# A minibinder against the ribonuclease P protein of Cardinium

The surface covered by this binder spans helices, strands and loops of the ribonuclease P protein component from Cardinium. It mixes hydrophobic side chains with many lysines and arginines.

Target sequence: MGKNNLPKCHRLTNRKHIKMLFQEGRRLRLHLCSVFYLQKKQEQFRCNQVLFAVSKRHLRSAVQRNKVKRLLREAYRINKYLLDDVLAPTGFAFLIGYVYTGKEEEIHYPILNKAVIRSLQHLSALLSQALY

Starting binder, 93 residues: EDEEERHRRLMKKGKDRYEKEAEKNPKLDPGYAIFAISMYFFLFDGDIGASNFDVDFDDDDGDYDYDYDEALELADKLFEEIAEEMKEELKKQ

This is the structural model for those sequences.
Amino acid sequence: MGKNNLPKCHRLTNRKHIKMLFQEGRRLRLHLCSVFYLQKKQEQFRCNQVLFAVSKRHLRSAVQRNKVKRLLREAYRINKYLLDDVLAPTGFAFLIGYVYTGKEEEIHYPILNKAVIRSLQHLSALLSQALY
Amino acid sequence: EDEEERHRRLMKKGKDRYEKEAEKNPKLDPGYAIFAISMYFFLFDGDIGASNFDVDFDDDDGDYDYDYDEALELADKLFEEIAEEMKEELKKQ
Repeated sequence: MGKNNLPKCHRLTNRKHIKMLFQEGRRLRLHLCSVFYLQKKQEQFRCNQVLFAVSKRHLRSAVQRNKVKRLLREAYRINKYLLDDVLAPTGFAFLIGYVYTGKEEEIHYPILNKAVIRSLQHLSALLSQALY
Repeated sequence: EDEEERHRRLMKKGKDRYEKEAEKNPKLDPGYAIFAISMYFFLFDGDIGASNFDVDFDDDDGDYDYDYDEALELADKLFEEIAEEMKEELKKQ
């Protein structure tokens, strides 16, 4: 796994895991984005797993919805080291869901990138509390 | 039962109902993420307008061939039905 690659094992696609995320998970509200997360032990999960979603009511154009999902995925891909680098000693991994809830005219990569960074820092802090 | 416990119980009730319907119609299986997200915003934010989400597991390397439009539409319809039923239950409190 490359540092900035997003390989298949990092994609949250397993339906049981998605159900766990939204049934048991918590939400971090950020500007234009909500981040759902669930901490699990690594014996169940080899790596963090992430999905990306966007509101169809706010973004009726499929092109724009795909753009937002690609921007969130790119922001996660280049910043995921903020969380991945602290995973190995903790014995934990996260199921993560990024949900864009803004409008089409509010799509702005620097804001999305900042939100992703902030979410990863938040999750990293949770892992540090578990060790402490 | 406090508000958080009630919302978690209703989340579970919605999940169980979705899974029951998905046993009858497997096209619902890919749509669970939109259902869960919509239900969460409904229960915790009171925001039914945030429903109808597009969830995409797509990877540009072409490894992942999904067209979720039908599944997402079905999931959104089921969400609206379940949310309407829960509005009646929420009023009884």

All structures and outcomes here are computed, and none has been confirmed by experiment.

At the outset, the binder's second helix lies against target F22, F36 and V99, and its short strand pairs with the target strand around V54. Each design is built on, and compared with, the baseline, meaning the best binder so far.

## 1. G49W, F53M, V55E and D59Q

In the binder's strand, F53 rests against target V54, S55 and V99, and V55 against target A53. Among its loop residues, G49 grazes target R57 and D59 has no regular partner. If these four mutations were made, predicted binding would be severely compromised.

No reliable complex emerges, so the new contacts are unknown. Placing a charge against nonpolar target A53 may be costly, though any of the four could contribute. The baseline stays.

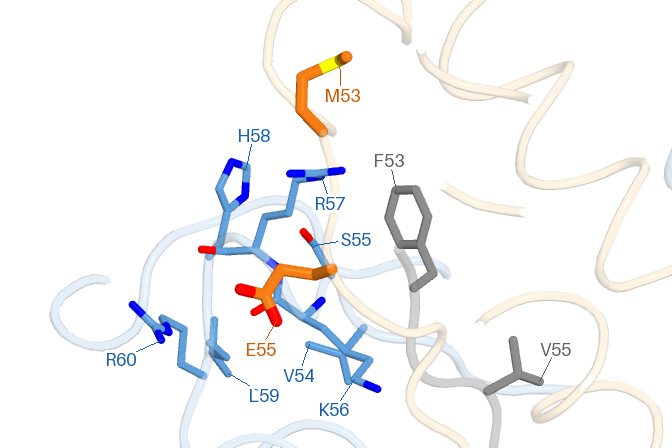
F53M and V55E laid onto the baseline pose near target V54, S55 and K56, with old side chains gray, new ones orange and target residues blue. Each close-up shows one of several predicted models, with close polar atoms joined by dashes; the text follows the consensus of the predictions, so the two can differ.

## 2. F44L

Binder F44, in the second helix, only brushes target R27 and R29. In the F44L variant, predicted recognition of the target is poorer than in the baseline.

The binding geometry becomes uncertain, and the mutation is dropped. Such light contacts do not explain the loss.

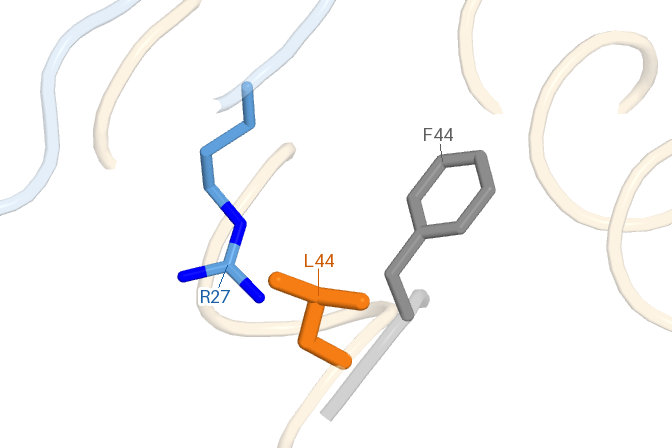
F44L beside target R27.

## 3. K12T, D58Y and D76W

Binder K12 in the first helix, D58 in a loop and D76 in the third helix all lack consistent target contacts. With these three mutations included, the binder is expected to track the baseline closely.

The new Y58 lies against target R11 and R73 and hydrogen-bonds to the latter. T12 skims target Q23, and W76 finds no partner. Elsewhere, binder D29 gains a salt bridge to target R15, and binder D59 a backbone hydrogen bond with target R11. Extra contacts need not improve a design, and none of these mutations is kept.

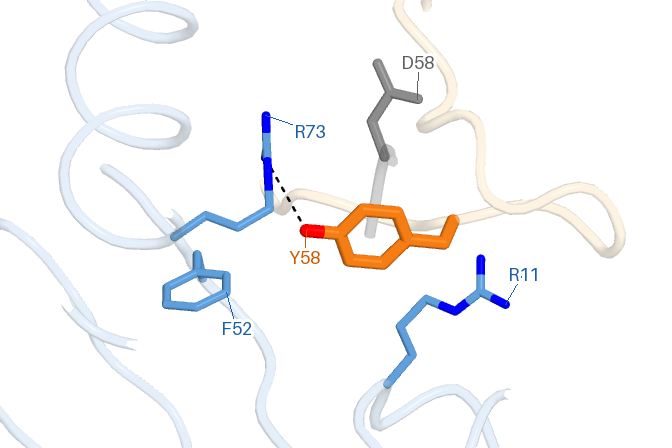
D58Y with target R11, F52 and R73.

## 4. D45S

Binder D45, in the second helix, forms salt bridges with target R27 and R29. Should the binder carry D45S, its predicted affinity will fall.

The variant cannot be placed with certainty and is discarded. Serine can hydrogen-bond but has no charge, so the likely cost is the lost attraction to two arginines.

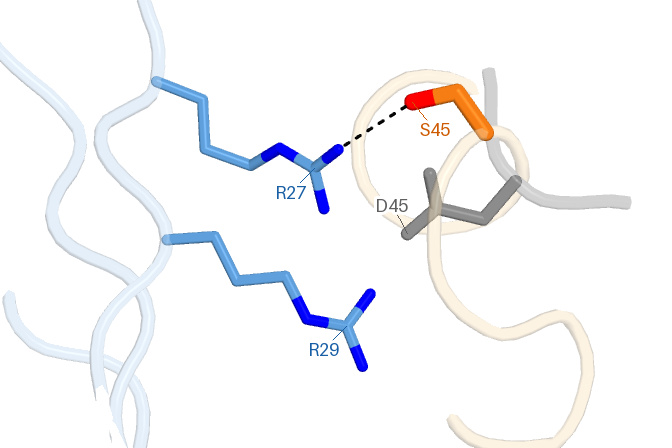
D45S with target R27 and R29.

## 5. D29N, D45N, F53L and Y64F

Binder D45 pairs with target R27 and R29, and binder F53 contacts target V54, S55 and V99. Binder D29 (second helix) and Y64 (a loop) have no lasting partners. Together, the four changes sharply decrease computed affinity.

No dependable pose results, and the baseline is unchanged. Neutralizing D45 probably hurts, as with serine, while the smaller leucine may cover target V99 less well. Their shares cannot be separated.

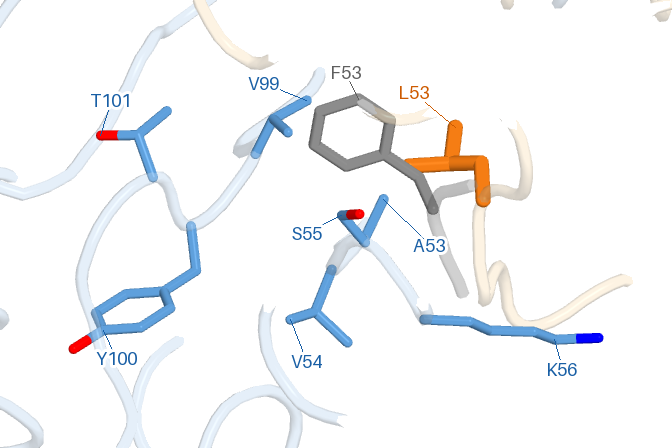
F53L with target V54, S55 and V99.

## 6. I37W, I48Q, V55L and D56E

Binder I37, in the second helix, nestles against target F22 and V99. Binder I48, in a loop, grazes target R57, and V55 meets target A53. Just past the strand, binder D56 makes a backbone hydrogen bond with target F52 and a salt bridge with target K69. Adding these mutations should make modelled binding much weaker.

The complex is poorly defined, and the set is rejected. Three contacting side chains grow at once, so crowding is plausible, especially from tryptophan.

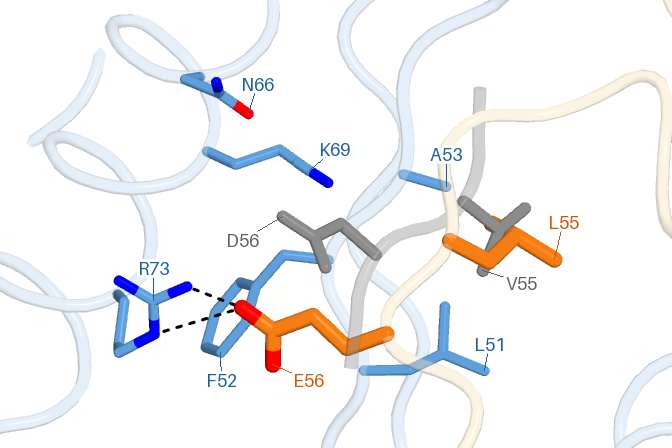
D56E and V55L with target F52, A53, K69 and R73.

## 7. G49N

Binder G49 sits in the loop before the strand, in faint contact with target R57. If G49N were made, predicted binding would be improved.

N49 makes a backbone hydrogen bond with target R57. Asparagine is less flexible than glycine and suits turns, so it may hold the loop in a shape that favors this bond. G49N enters the baseline.

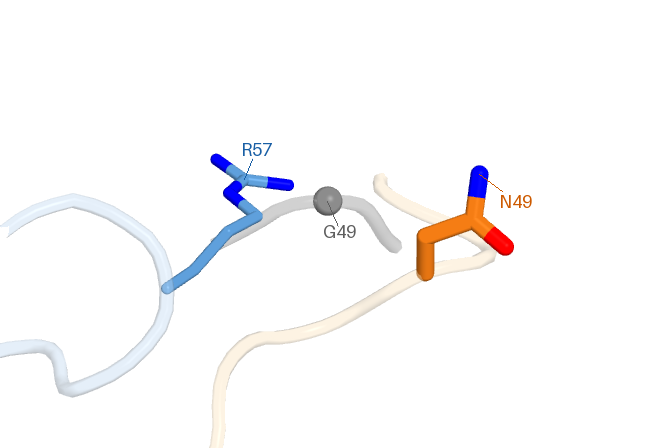
G49N beside target R57.

## 8. K12R, Y32F, S51F and D56E

Binder K12 has no stable partner, Y32 in the second helix leans on target K19, and loop residue S51 brushes target S55 and R57. Binder D56 keeps its backbone bond to target F52, lies against that residue and target K69, and now pairs with target R73. In this variant, predicted recognition is far poorer than in the baseline.

No trustworthy pose is found, and nothing is retained. D56E recurs from design 6, hinting that length matters as well as charge, but both times it comes with other mutations.

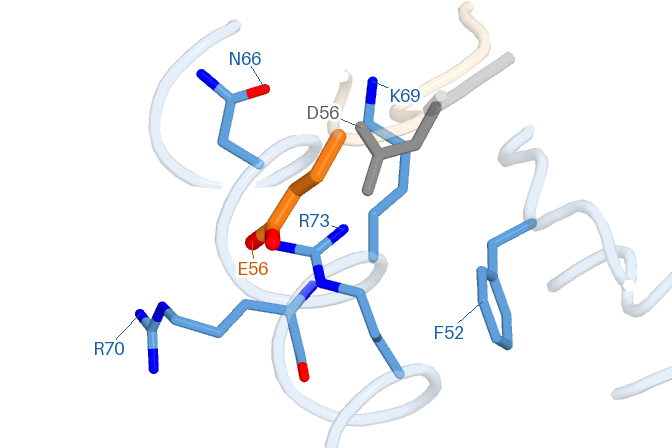
D56E laid onto the baseline pose near target F52, K69 and R73.

## 9. Y32R

The ring of binder Y32 lies against target K19. As long as Y32R is included, the binder is predicted to fall far short of the baseline.

Its placement becomes unreliable, and tyrosine stays. An aromatic ring can cover the hydrocarbon stem of a lysine. Arginine gives up that ring and brings positive charge toward target K19 and R15, and both effects probably hurt.

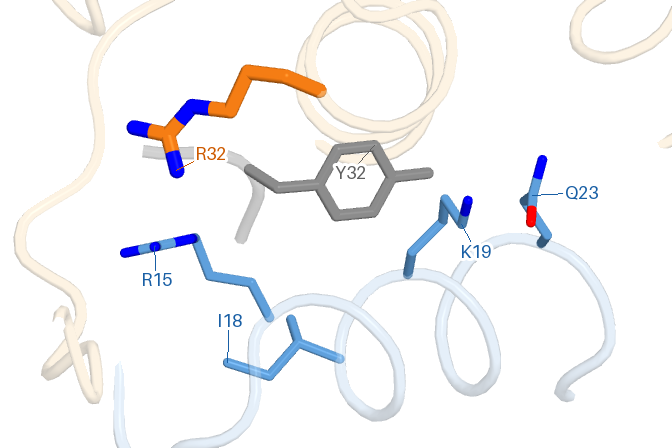
Y32R with target R15, I18, K19 and Q23.

## 10. A36E, S51I and V55I

Binder A36, in the second helix, sits against target F22. Binder S51 skims target S55 and R57, while V55 touches target L51 and A53. Should the binder carry all three mutations, its computed affinity will fall.

The pose is uncertain, and the baseline stands. A36E is a plausible cause, since even on a basic target a carboxylate is poorly suited to pressing against phenylalanine.

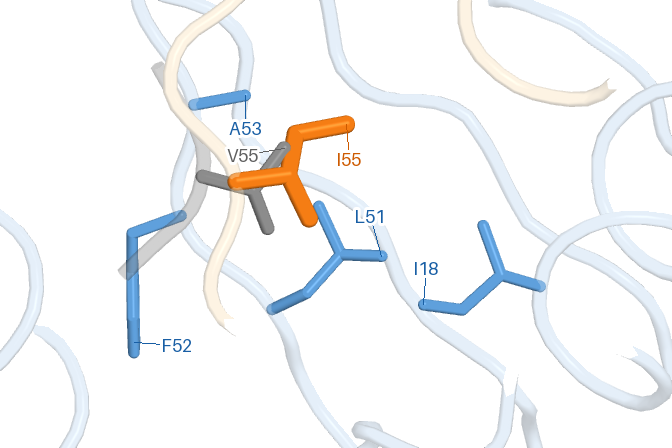
V55I with target I18, L51, F52 and A53.

## 11. V55D, D58W and D61E

Binder V55 contacts target L51 and A53. In the following loop, binder D58 now forms a salt bridge with target R11, and D61 grazes target K8. These three changes greatly decrease predicted affinity.

No convincing complex forms, so they are set aside. Aspartate is a poor strand former and would face nonpolar neighbors at position 55. Losing the charge of D58 may add to the cost.

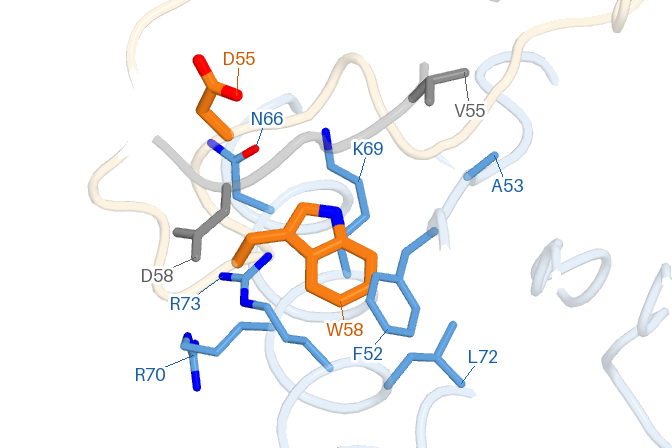
D58W and V55D laid onto the baseline pose near target F52, A53 and R73.

## 12. D29W, D45Y, D56L and D61Y

Binder D45 pairs with target R27 and R29, and binder D56 engages target F52, K69 and R73. Binder D29 has no regular contact, and D61 only brushes target K8. Adding these mutations should make predicted binding far weaker.

The variant has no well-defined pose and is dropped. Removing four negative charges, two of them in salt bridges, probably erodes attraction to this basic surface.

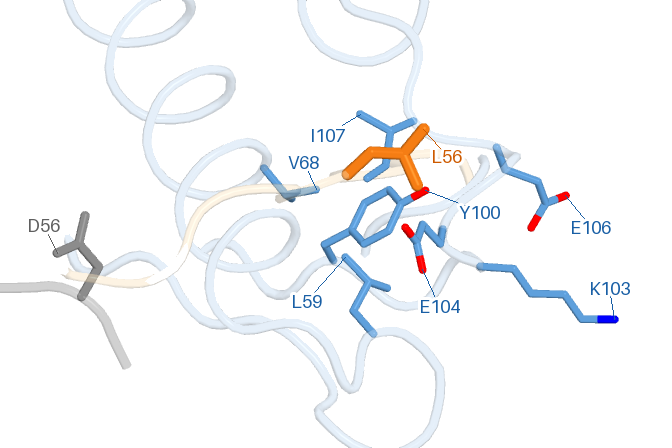
D56L laid onto the baseline pose, with target L59, V68 and Y100.

## 13. K15T, I48E and N52G

Binder K15, in the first helix, rests against target Q23. In the loop before the strand, binder I48 now lacks a consistent partner, and N52 shares a backbone hydrogen bond with target K56. If these mutations were made, predicted binding would be greatly improved.

T15 hydrogen-bonds to target Q23, G52 preserves the backbone bond, and E48 has no fixed partner. Binder D16 gains a salt bridge with target K19, and binder Y32 reaches target R15. The more negative net charge may suit the target, and glycine may ease the turn into the strand. No single mutation can take the credit, and all three join the baseline.

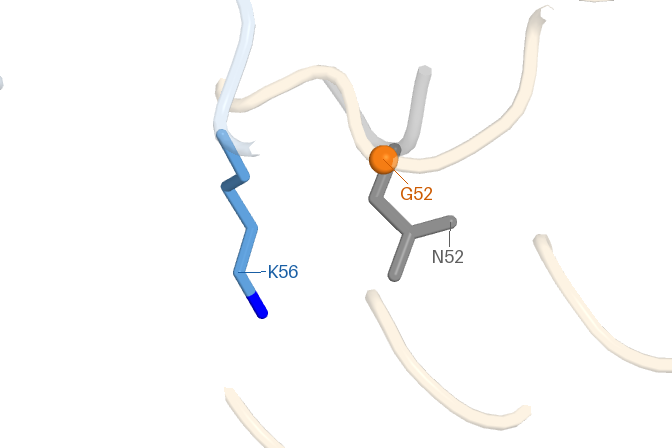
N52G beside target K56.

## 14. F44L

In this baseline, binder F44 makes only glancing contact with target R27. In the F44L variant, modelled recognition is poorer than in the baseline.

Leucine grazes the same arginine, and binder D76 gains a salt bridge to target K56. However, binder F41 loses target V99 and T101, and binder R8 loses its hydrogen bond to the backbone of target G25. Phenylalanine may help position these other residues, and it stays.

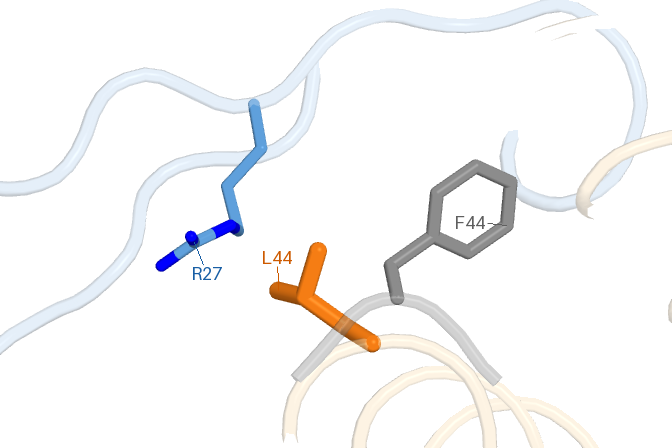
F44L with target R27.

## 15. T15L, D29E, S51A and G62E

Binder T15 hydrogen-bonds to target Q23, and binder D29 now pairs with target R15. The binder's loop residues S51 and G62 have no persistent contacts. With these mutations included, the binder is predicted to outbind the baseline.

L15 lies against target K19 in place of the bond to Q23, E29 maintains the salt bridge, and A51 and E62 remain without partners. Leucine suits both a helix and a lysine's stem, and E62 adds negative charge. Either could help, and all four mutations carry forward.

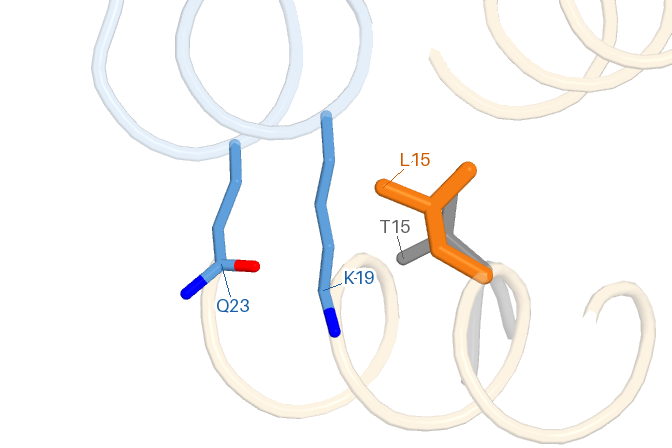
T15L with target K19 and Q23.

## 16. E29R, Y32S, I37L and F44Y

Along the binder's second helix, E29 pairs with target R15, and Y32 covers target R15, I18 and K19. Binder I37 contacts target F22 and V99, and F44 skims target R27. Should the binder carry these mutations, its predicted affinity will fall.

Binder R29 puts like charge near target R15, and S32 only grazes target R15 and I18. L37 adds target F36, while Y44 stays in light contact. Binder E19 gains a salt bridge to target R15, but the links from binder R8, Y40 and D47 to target G25, F22 and R57, respectively, disappear. Repulsion and the missing ring at position 32 are likely contributors. The baseline is retained.

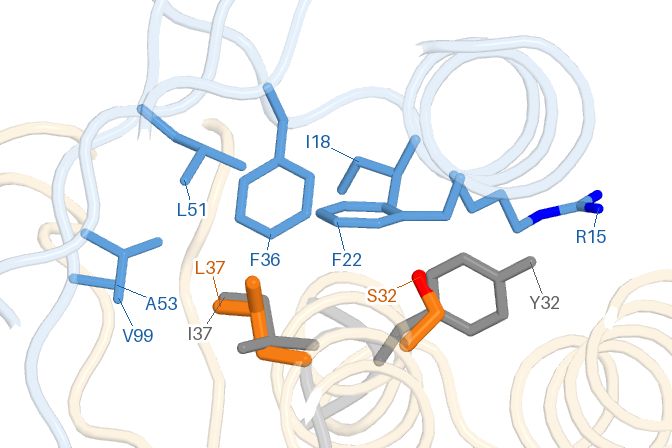
I37L and Y32S with target R15, I18, F22, F36 and V99.

## 17. F44L

Binder F44 still sits at the edge of target R27. Within this binder, the F44L change decreases computed affinity.

Leucine makes fuller contact with that arginine, and binder D47 and E48 gain backbone hydrogen bonds with target R57. Yet binder R8 releases target G25, binder F41 leaves target V99, and binder D45 loses target R29. F44L has now been unfavorable in three backgrounds, suggesting that phenylalanine supports the surrounding interface. It is not adopted.

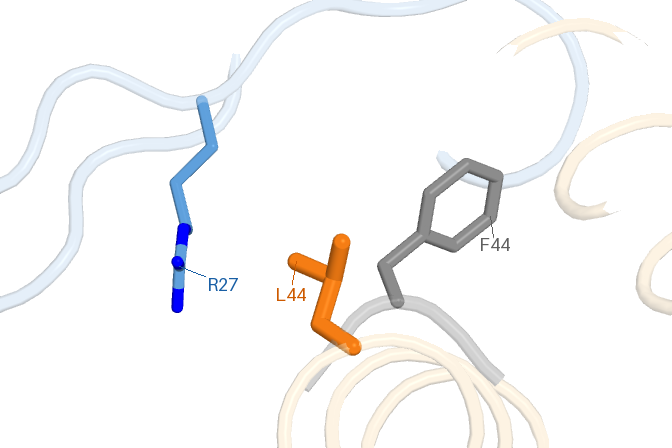
F44L next to target R27.

## What this target wants from a binder

The best binder is design 15, predicted to bind far better than the start, with a confidently modelled interface. It carries K15L, D29E, I48E, G49N, S51A, N52G and G62E.

Final sequence: EDEEERHRRLMKKGLDRYEKEAEKNPKLEPGYAIFAISMYFFLFDGDENAAGFDVDFDDDDEDYDYDYDEALELADKLFEEIAEEMKEELKKQ

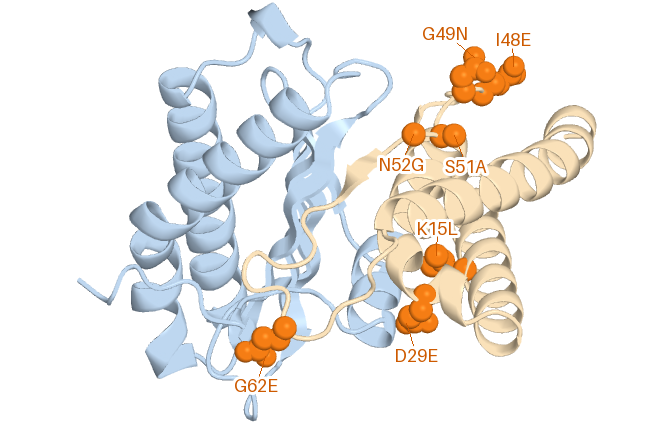
The final complex, with the target pale blue, the binder pale orange and side chains that differ from the start shown as orange spheres.

The predictions favor a hydrophobic center. Binder A36, I37, Y40, F41 and F53 together cover target F22, F36 and V99, with a small side chain at 36 and larger aliphatic or aromatic ones at the rest. Tyrosine at binder position 32 and leucine at 15 suit the stem of target K19.

Around this center, they favor acidic binder residues. D45 meets target R27 and R29, D16 and E19 meet target K19, and E29 meets target R15. Binder D54 pairs with target R65 and K69, and binder D56 and D59 with target R73. Backbone hydrogen bonds from binder G52, D54 and D56 secure the strand, while N49 links the preceding loop to target R57.

The clearest things to avoid, each tested alone, are arginine at binder position 32, uncharged serine at 45 and leucine at 44. Combined mutations also caution against positive charge at 29, acids at 36 or 55, and replacing F53, V55 or D56. Overall, the predictions favor negative charge facing the target's basic residues, with the hydrophobic center and strand pairing left intact.